# Antibody variants against an RNA-binding S4 domain-containing protein

Target, an RNA-binding S4 domain-containing protein from Pseudomonadota: MRIDKWLFFARFIKARSQAAALVEAGEVQLNGRVVSKTAQAVKIGDVLVFPTGKRWRQVEVLDLGSRRGPAPEARTLYRELEPPPRPEDDFL

Starting antibody Fv, with heavy (HC) and light (LC) chains each numbered sequentially: VH: QVQLVQSGAEVKKPGSSVKVSCKASGYTFEMHIISWVRQAPGQGLEWIGGIATLKGKTNYNAKFQGRVTITVDKSTTTAYMELSSLRSEDTAVYFCARLTFILGTYGMDVWGQGTTVTVSS VL: DIQMTQSPSSLSASVGDRVTITCKASQSIYNHLAWYQQKPGKAPKFLIYAASNRNSGVPDRFSGSGSGTDFTLTISSLQPEDFATYFCQQLYSTPSTFGQGTKLEIK

Predicted complex (target, then binder):
């Protein structure tokens, strides 16, 4: 499944076009690599890192989903992992 | 697309100060660090310091401690580096760069075009 | 401070050659090493992160290896656009430090 579609289904973005902005900014990582295309394939077990609001998110893909459902359904698509250390707290 | 656009070249006298600007666009400014690096003519790269833009926390190379001030203006997505008590050895190209955290470490993934600062009497 | 020592300081090579550049840290930096390419009058370009991972858009002829204190950047088949100066950077401890650079020139 395309990463822009998955982020939309999981309710991390309100429109798929927001994924393009994040990807173009180099703000989305897949399994420790920066994503270069909004069409990047995502599979179950993949780990994604991206910002929402004023925090970094790290999530594991549990399901690809079939639609953008309500929030409880969207939360079943992923497991929240411990976010990476925030650079602004203690950085080199 | 991510850009860091720096202010223009400067010619300064010894003992004065310089303030270089770095305008960021195309990314979530407050979620990243801006680092400053310089390169003297024909020389390598030297890390000056950086700023975590969300809370304004700075980290400086001790070599420049007391002479350098790094700041941000979140409303204009602009970082600044001010170097005081200039000497001829401060003649260099000054770069800003975005510091990214990836795979448990860092990298300077986007760089400004550089600002030439010349210190001469 | 952690010193980064690059070898060689300069080299001449031909298009198609395999080129190896080394970087040694004065103490272990684990895998906290980046490589950059810089052409005259330009800002550095981000090539390799975490010692061995290519940045997006970097050709696969570039590879990084090593951990601890000894690191290598390899260009497997040199192209005309690869003539530049190459820098390593440790991002393990403050102050972050760079190697002195390796200038790669056309033979």
């Amino acid at each position: 499944m395309r990463i822009d579609k998955w982020l939309f289904f999981a309710r991390f973005i309100k429109a798929r076009s927001q994924a393009a902005a994040l990807v173009e900014a180099g703000e989305v990582q897949l399994n420790g690599r920066v994503v270069s295309k909004t069409a990047q394939a995502v599979k179950i077990g993949d780990v994604l890192v991206f910002p929402t609001g004023k925090r970094w998110r790290q999530v594991e893909v549990l399901d690809l989903g079939s639609r953008r459902g309500p929030a409880p359904e969207a939360r079943t698509l992923y497991r929240e992992l411990e976010p990476p250390p925030r650079p602004e707290d203690d950085f080199l | 697309q991510v850009q860091l656009v720096q202010s223009g070249a400067e010619v300064k006298k010894p003992g004065s100060s310089v303030k270089v600007s770095c305008k960021a666009s195309g990314y979530t400014f407050e979620m990243h660090i801006i680092s400053w690096v310089r390169q003297a003519p024909g020389q390598g790269l030297e890390w000056i310091g950086g700023i975590a833009t969300l809370k304004g926390k700075t980290n400086y190379n001790a070599k420049f401690q007391g002479r350098v001030t790094i700041t941000v203006d979140k409303s204009t997505t602009t970082a600044y580096m001010e170097l005081s008590s200039l000497r001829s050895e401060d003649t260099a190209v000054y770069f800003c760069a975005r510091l990214t955290f990836i795979l448990g470490t860092y990298g300077m993934d986007v760089w400004g075009q550089g600002t030439t600062v010349t210190v001469s009497s | 401070d952690i010193q980064m020592t690059q070898s060689p300081s300069s080299l001449s090579a031909s298009v198609g050659d395999r080129v190896t550049i080394t970087c040694k840290a004065s103490q272990s930096i684990y895998n906290h090493l980046a490589w950059y390419q810089q052409k005259p009058g330009k800002a550095p370009k981000f090539l390799i992160y975490a010692a061995s991972n290519r940045n997006s858009g970097v050709p696969d002829r570039f590879s990084g290896s090593g951990s601890g204190t000894d690191f290598t950047l390899t260009i497997s088949s040199l192209q005309p656009e690869d003539f530049a100066t190459y820098f390593c950077q440790q991002l393990y401890s403050t102050p972050s430090t760079f190697g002195q650079g390796t200038k790669l020139e056309i033979k």

All structures and binding outcomes here are computational predictions, not laboratory measurements.

## CDR-H3 and its neighbouring loops

What happens when HC arginine 98 changes to glutamine and LC tyrosine 92 to phenylalanine?

Prediction: Predicted affinity decreases sharply, and the starting design remains the parent. HC Arg98 hydrogen-bonds to the backbone of target Ala25, whereas LC Tyr92 only grazes target Leu92. The shorter glutamine may not reach that backbone, but the mutant cannot be placed reliably enough to tell.

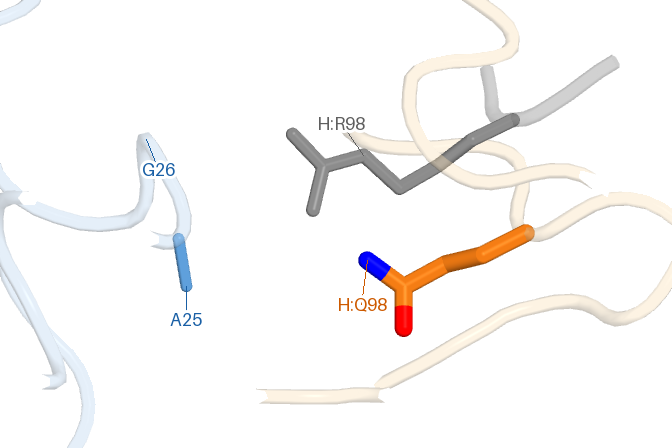
HC arginine 98 to glutamine near target Ala25 and Gly26, with the old side chain gray, the new one orange and the target's residues blue. In every panel, a dashed line is a polar contact in that particular model; the discussion ignores those that don't recur across predictions.

How does HC threonine 28 to serine fare with HC phenylalanine 101 to tyrosine?

Prediction: This mutant outperforms in silico and becomes the parent. HC Ser28 retains a hydroxyl and its hydrogen bonds to target Glu27. HC Tyr101 keeps the backbone bond to target Gln29 and the ring packing against target Pro84 and Pro85. Elsewhere, CDR-H2 gains packing against target Pro87 and Phe91, which may help, although neither change can be credited alone.

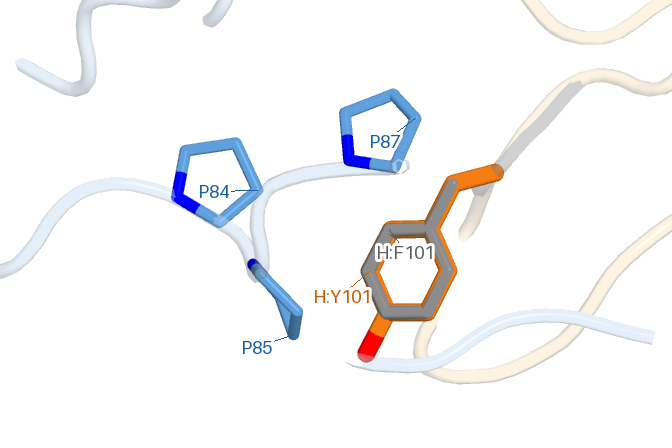
HC phenylalanine 101 to tyrosine near target Pro84, Pro85 and Pro87.

What if HC tyrosine 101 returns to phenylalanine while LC serine 93 changes to tyrosine?

Prediction: Predicted affinity decreases. HC residue 101 keeps its contacts, and LC residue 93 still only brushes target Leu92, so the contacts offer no explanation.

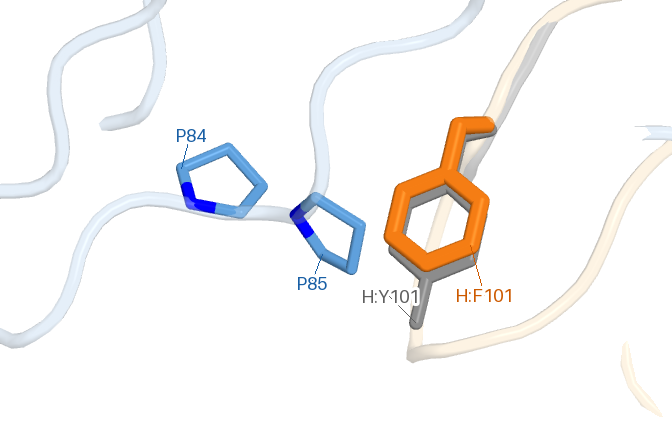
HC tyrosine 101 to phenylalanine beside target Pro84 and Pro85.

## Packing across the heavy-chain loops

What follows from HC methionine 31 to leucine, HC threonine 53 to proline and HC lysine 55 to tyrosine?

Prediction: A large increase in predicted affinity makes this the parent. HC Leu31 loses methionine's contact with target Arg55 but still lies against target Pro51, Lys54 and Trp56, keeping the backbone bond to that tryptophan. HC residue 53 makes no steady contact in either form. HC Tyr55 keeps the packing against target Glu88, which HC Lys57 now also engages in place of target Phe91. Leucine and proline may reduce flexibility, but their contributions are not separated.

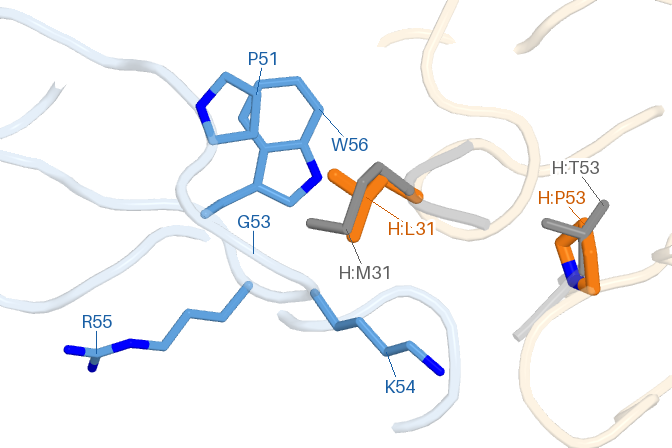
HC methionine 31 to leucine and threonine 53 to proline, with target Pro51, Lys54, Arg55 and Trp56.

How do HC tyrosine 27 to phenylalanine and HC isoleucine 102 to phenylalanine perform together?

Prediction: The pair underperforms badly in silico. HC Ile102 fits against target Gln29, Gly32 and Arg33, while its replacement meets target Val34 instead, suggesting that a ring does not fit the same space. HC residue 27 also loosens its contact with target Ala25.

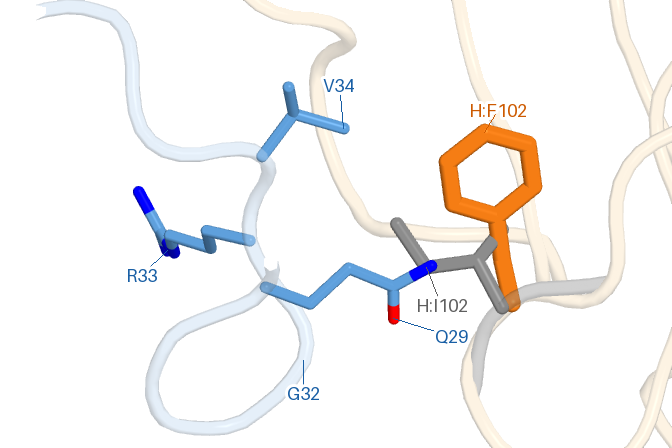
HC isoleucine 102 to phenylalanine near target Gln29, Gly32, Arg33 and Val34.

What about HC isoleucine 51 to tryptophan, HC arginine 98 to threonine and LC serine 96 to tryptophan?

Prediction: Predicted affinity decreases steeply, and no dependable complex emerges. Threonine is probably too short to replace arginine's bond to target Ala25. The tryptophans may also crowd the target's tail, where HC Ile51 skims target Phe91 and the small LC Ser96 sits against target Leu92.

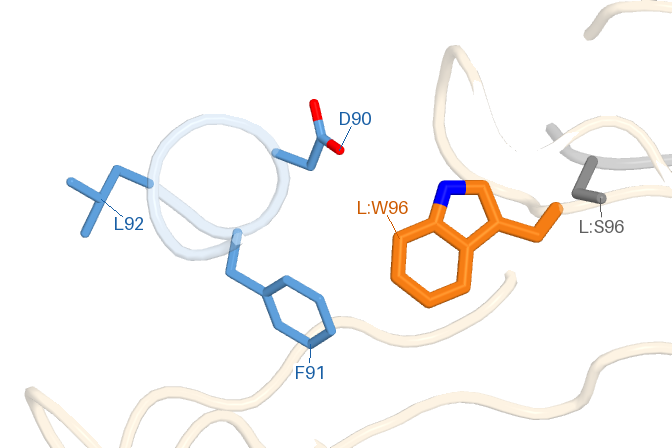
LC serine 96 to tryptophan near target Asp90, Phe91 and Leu92.

What is the effect of HC isoleucine 33 to proline plus HC tyrosine 101 to proline?

Prediction: In silico, the mutant underperforms by a wide margin. HC Pro33 still meets target Pro87 and Phe91, while HC Pro101 trades target Pro85 for Trp56. HC Ile102 loses target Gly32 and Arg33, and HC Tyr27 loses target Ala25. Despite some new packing elsewhere, the constrained backbones may misposition these loops.

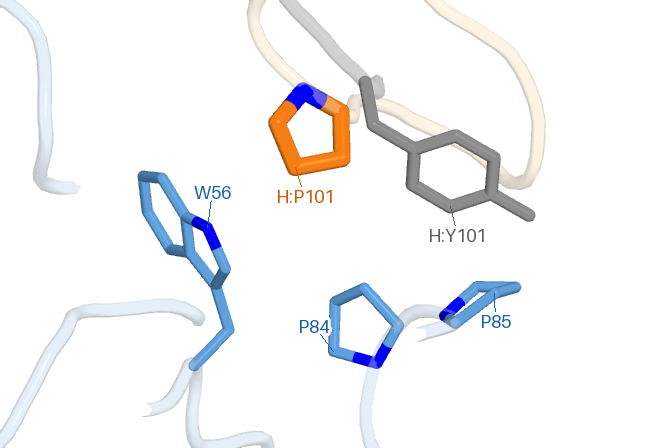
HC tyrosine 101 to proline near target Trp56, Pro84 and Pro85.

## Polar contacts from both chains

How does the model respond to HC asparagine 59 to isoleucine, LC tyrosine 49 to glutamate and LC threonine 94 to tyrosine?

Prediction: There is a large decrease in predicted affinity. The framework residue LC Tyr49 hydrogen-bonds to the backbone of target Gly32, whereas glutamate finds no lasting partner. HC Ile59 retains packing against target Phe91 and LC Tyr94 adds some, apparently too little to offset the missing bond and lost packing at target Ala25, Pro51 and Pro87.

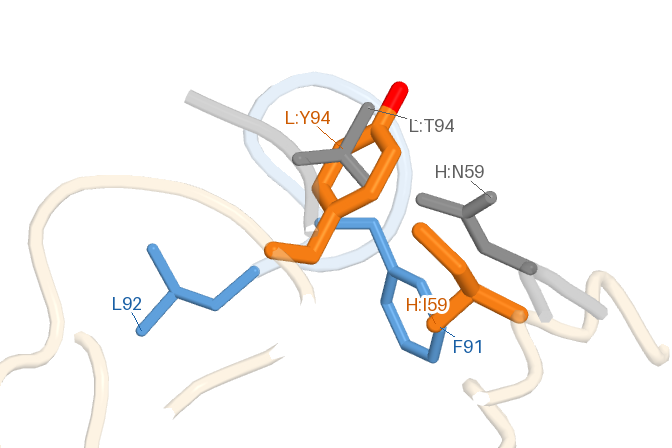
HC asparagine 59 to isoleucine and LC threonine 94 to tyrosine near target Phe91 and Leu92.

What results from HC glutamate 30 to lysine, HC threonine 58 to lysine and LC tyrosine 49 to tryptophan?

Prediction: This combination severely underperforms in silico, and its placement is uncertain. The parent's HC Glu30 forms a salt bridge with target Lys54, which lysine would probably repel. Tryptophan lacks the hydroxyl that LC Tyr49 offers target Gly32. HC Thr58 has only a marginal contact with target Phe91 to lose.

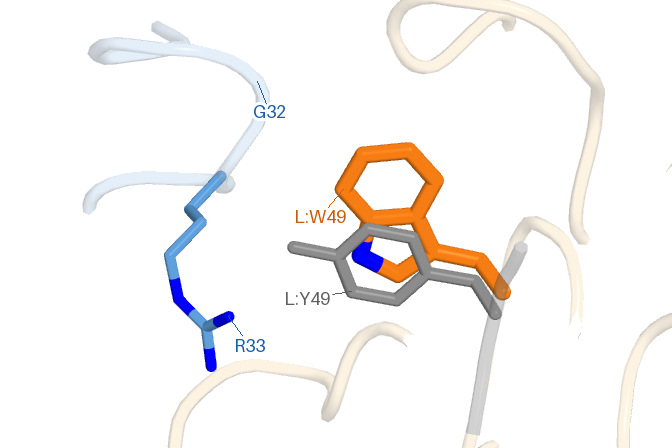
LC tyrosine 49 to tryptophan beside target Gly32 and Arg33.

And HC glutamate 30 to glutamine with HC histidine 32 to asparagine?

Prediction: Predicted affinity decreases. Neutral glutamine gives up the salt bridge to target Lys54. Asparagine preserves histidine's hydrogen bond to target Glu27 but not its packing against target Trp56. HC Tyr106 also loses its bond to the backbone of target Asp90; any of these losses could matter.

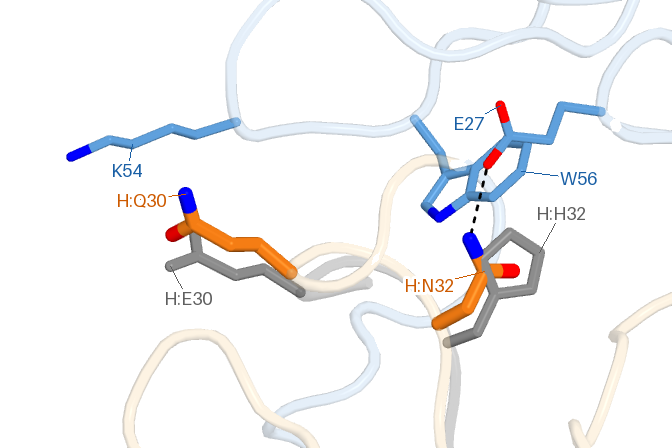
HC histidine 32 to asparagine and glutamate 30 to glutamine near target Glu27, Lys54 and Trp56.

## CDR-H1 and the surrounding surface

What happens with HC isoleucine 33 to proline and HC tyrosine 101 to phenylalanine?

Prediction: The mutant greatly underperforms the parent in silico. HC Pro33 exchanges target Phe91 for Leu92, HC Phe101 loses target Pro84, and HC Leu31 loses its backbone bond to target Trp56. Both mutants carrying HC Pro33 fare poorly, hinting that it distorts CDR-H1, though neither tests it alone.

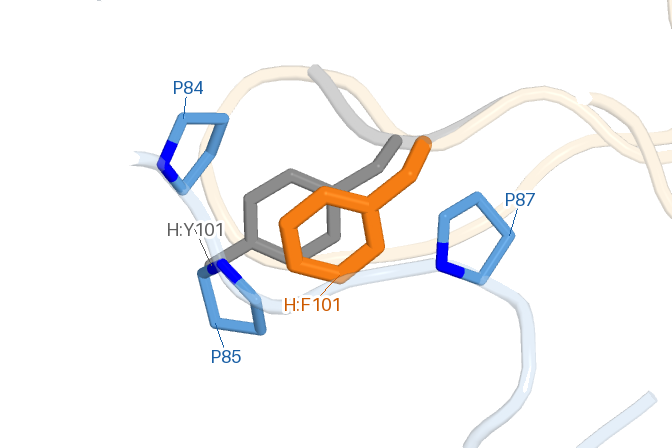
HC tyrosine 101 to phenylalanine near target Pro84, Pro85 and Pro87.

How do HC serine 28 to aspartate, HC leucine 54 to proline and LC serine 93 to aspartate fare?

Prediction: Predicted affinity decreases greatly. HC Asp28 loses serine's hydrogen bonds to target Glu27, plausibly because the carboxylates repel. The other two positions make only glancing contacts before and after.

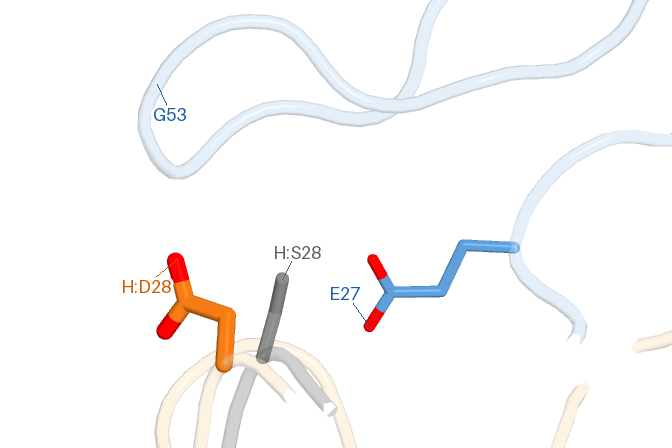
HC serine 28 to aspartate near target Glu27 and Gly53.

What does HC tyrosine 27 to leucine do alongside HC threonine 100 to leucine?

Prediction: The pair underperforms in silico. HC Leu27 merely brushes target Ala25, where tyrosine rests firmly, and HC residue 100 remains peripheral. Lost ring packing is a plausible cause.

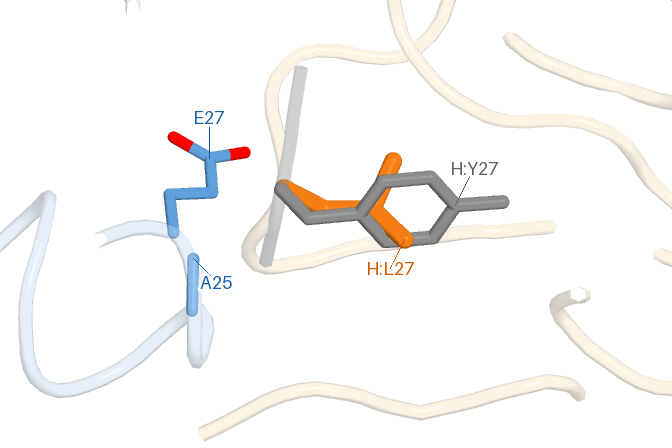
HC tyrosine 27 to leucine near target Ala25 and Glu27.

What if HC tyrosine 55 returns to lysine and LC tyrosine 30 changes to serine?

Prediction: Predicted affinity increases, and this mutant becomes the parent. HC Lys55 keeps the packing against target Glu88, although it approaches the like-charged target Arg86. LC residue 30 has no steady contact in either form. HC Asn59 regains a hydrogen bond to the backbone of target Phe91, which may help, but the changed residues' own contacts do not explain the gain.

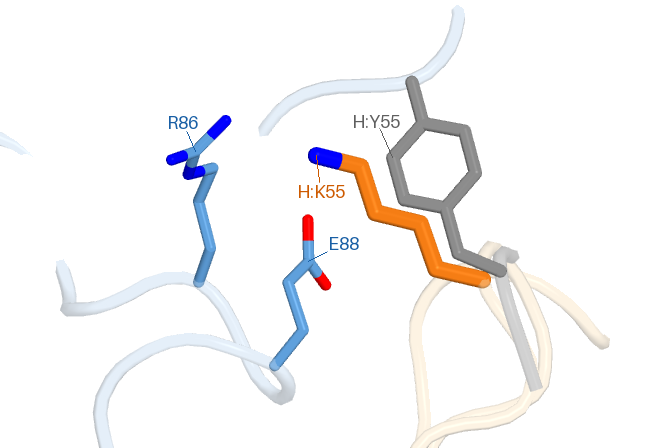
HC tyrosine 55 to lysine near target Arg86 and Glu88.

What comes of HC leucine 31 to arginine with HC tyrosine 101 to lysine?

Prediction: This mutant underperforms heavily in silico. HC Arg31 forms a salt bridge with target Glu27, and HC Lys101 forms one with target Asp90. However, the backbone bond to target Trp56, the packing against target Pro84 and Pro85, and HC Ser28's bonds to target Glu27 all disappear. The new charge pairs seem a poor exchange for that fit.

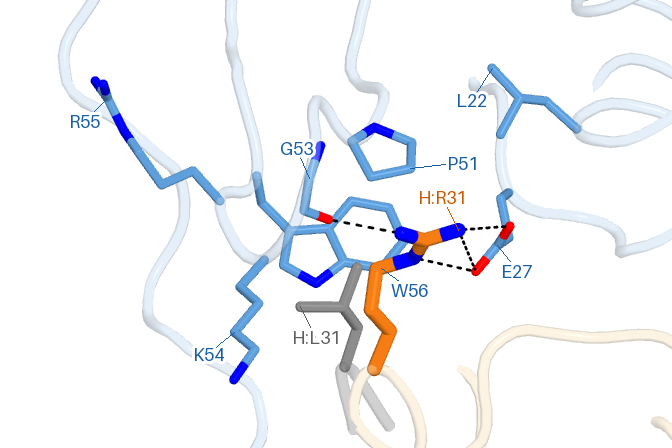
HC leucine 31 to arginine near target Glu27, Pro51, Gly53 and Trp56.

How does HC tyrosine 27 to phenylalanine perform with HC leucine 31 to tyrosine?

Prediction: Predicted affinity decreases sharply. HC Phe27 still rests against target Ala25. HC Tyr31 keeps leucine's packing and bonds to the backbone of target Gly53, but loses the backbone bond to target Trp56. HC Glu30's salt bridge also goes, suggesting that the larger ring displaces CDR-H1.

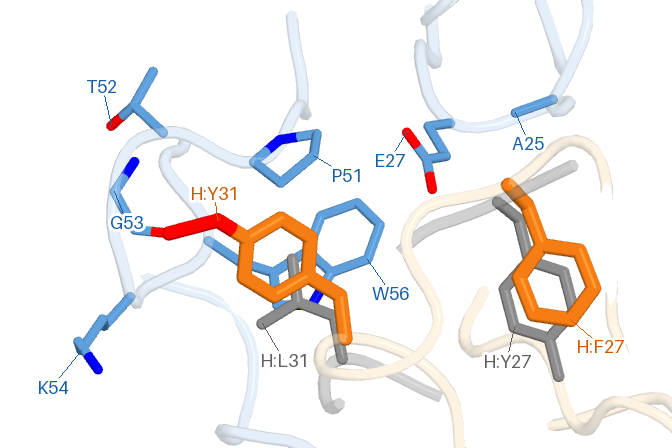
HC leucine 31 to tyrosine and tyrosine 27 to phenylalanine near target Ala25, Pro51, Gly53, Lys54 and Trp56.

## The whole interface

The best design far outperforms the start in silico. It carries HC threonine 28 to serine, methionine 31 to leucine, threonine 53 to proline and phenylalanine 101 to tyrosine, plus LC tyrosine 30 to serine.

Its sequence: VH: QVQLVQSGAEVKKPGSSVKVSCKASGYSFELHIISWVRQAPGQGLEWIGGIAPLKGKTNYNAKFQGRVTITVDKSTTTAYMELSSLRSEDTAVYFCARLTYILGTYGMDVWGQGTTVTVSS VL: DIQMTQSPSSLSASVGDRVTITCKASQSISNHLAWYQQKPGKAPKFLIYAASNRNSGVPDRFSGSGSGTDFTLTISSLQPEDFATYFCQQLYSTPSTFGQGTKLEIK

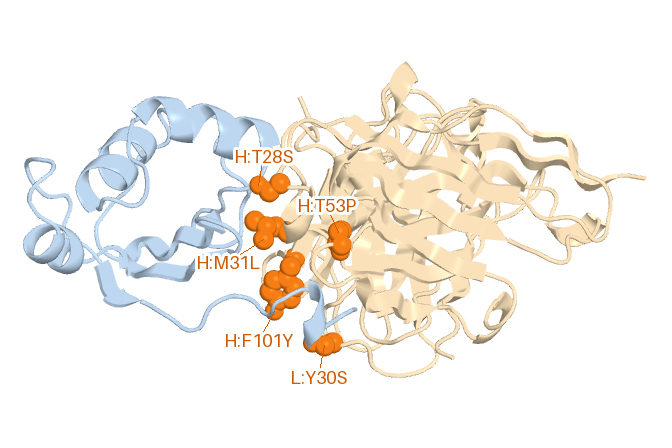
The final complex, with the target pale blue, the binder pale orange and side chains that differ from the start as orange spheres.

Because every mutant combines changes, preferences at single positions are inferences. In CDR-H1, the predictions favor tyrosine at HC 27 against target Ala25, a small hydroxyl at HC 28 for target Glu27, and an acid at HC 30 for target Lys54. Around target Trp56, they favor a medium aliphatic side chain at HC 31 and histidine at HC 32.

Elsewhere they favor long hydrogen-bond donors for the target's backbone, HC Arg98 and LC Tyr49, along with tyrosine at HC 101 against target Pro84 and Pro85. Branched hydrophobic side chains suit HC 33 and 102, and a small residue suits LC 96 beside target Leu92.

The predictions argue against proline at HC 33 or 101, an acid at HC 28, a positive charge at HC 30, bulky rings at HC 31, HC 102 or LC 96, and salt bridges gained at the expense of existing packing and backbone hydrogen bonds.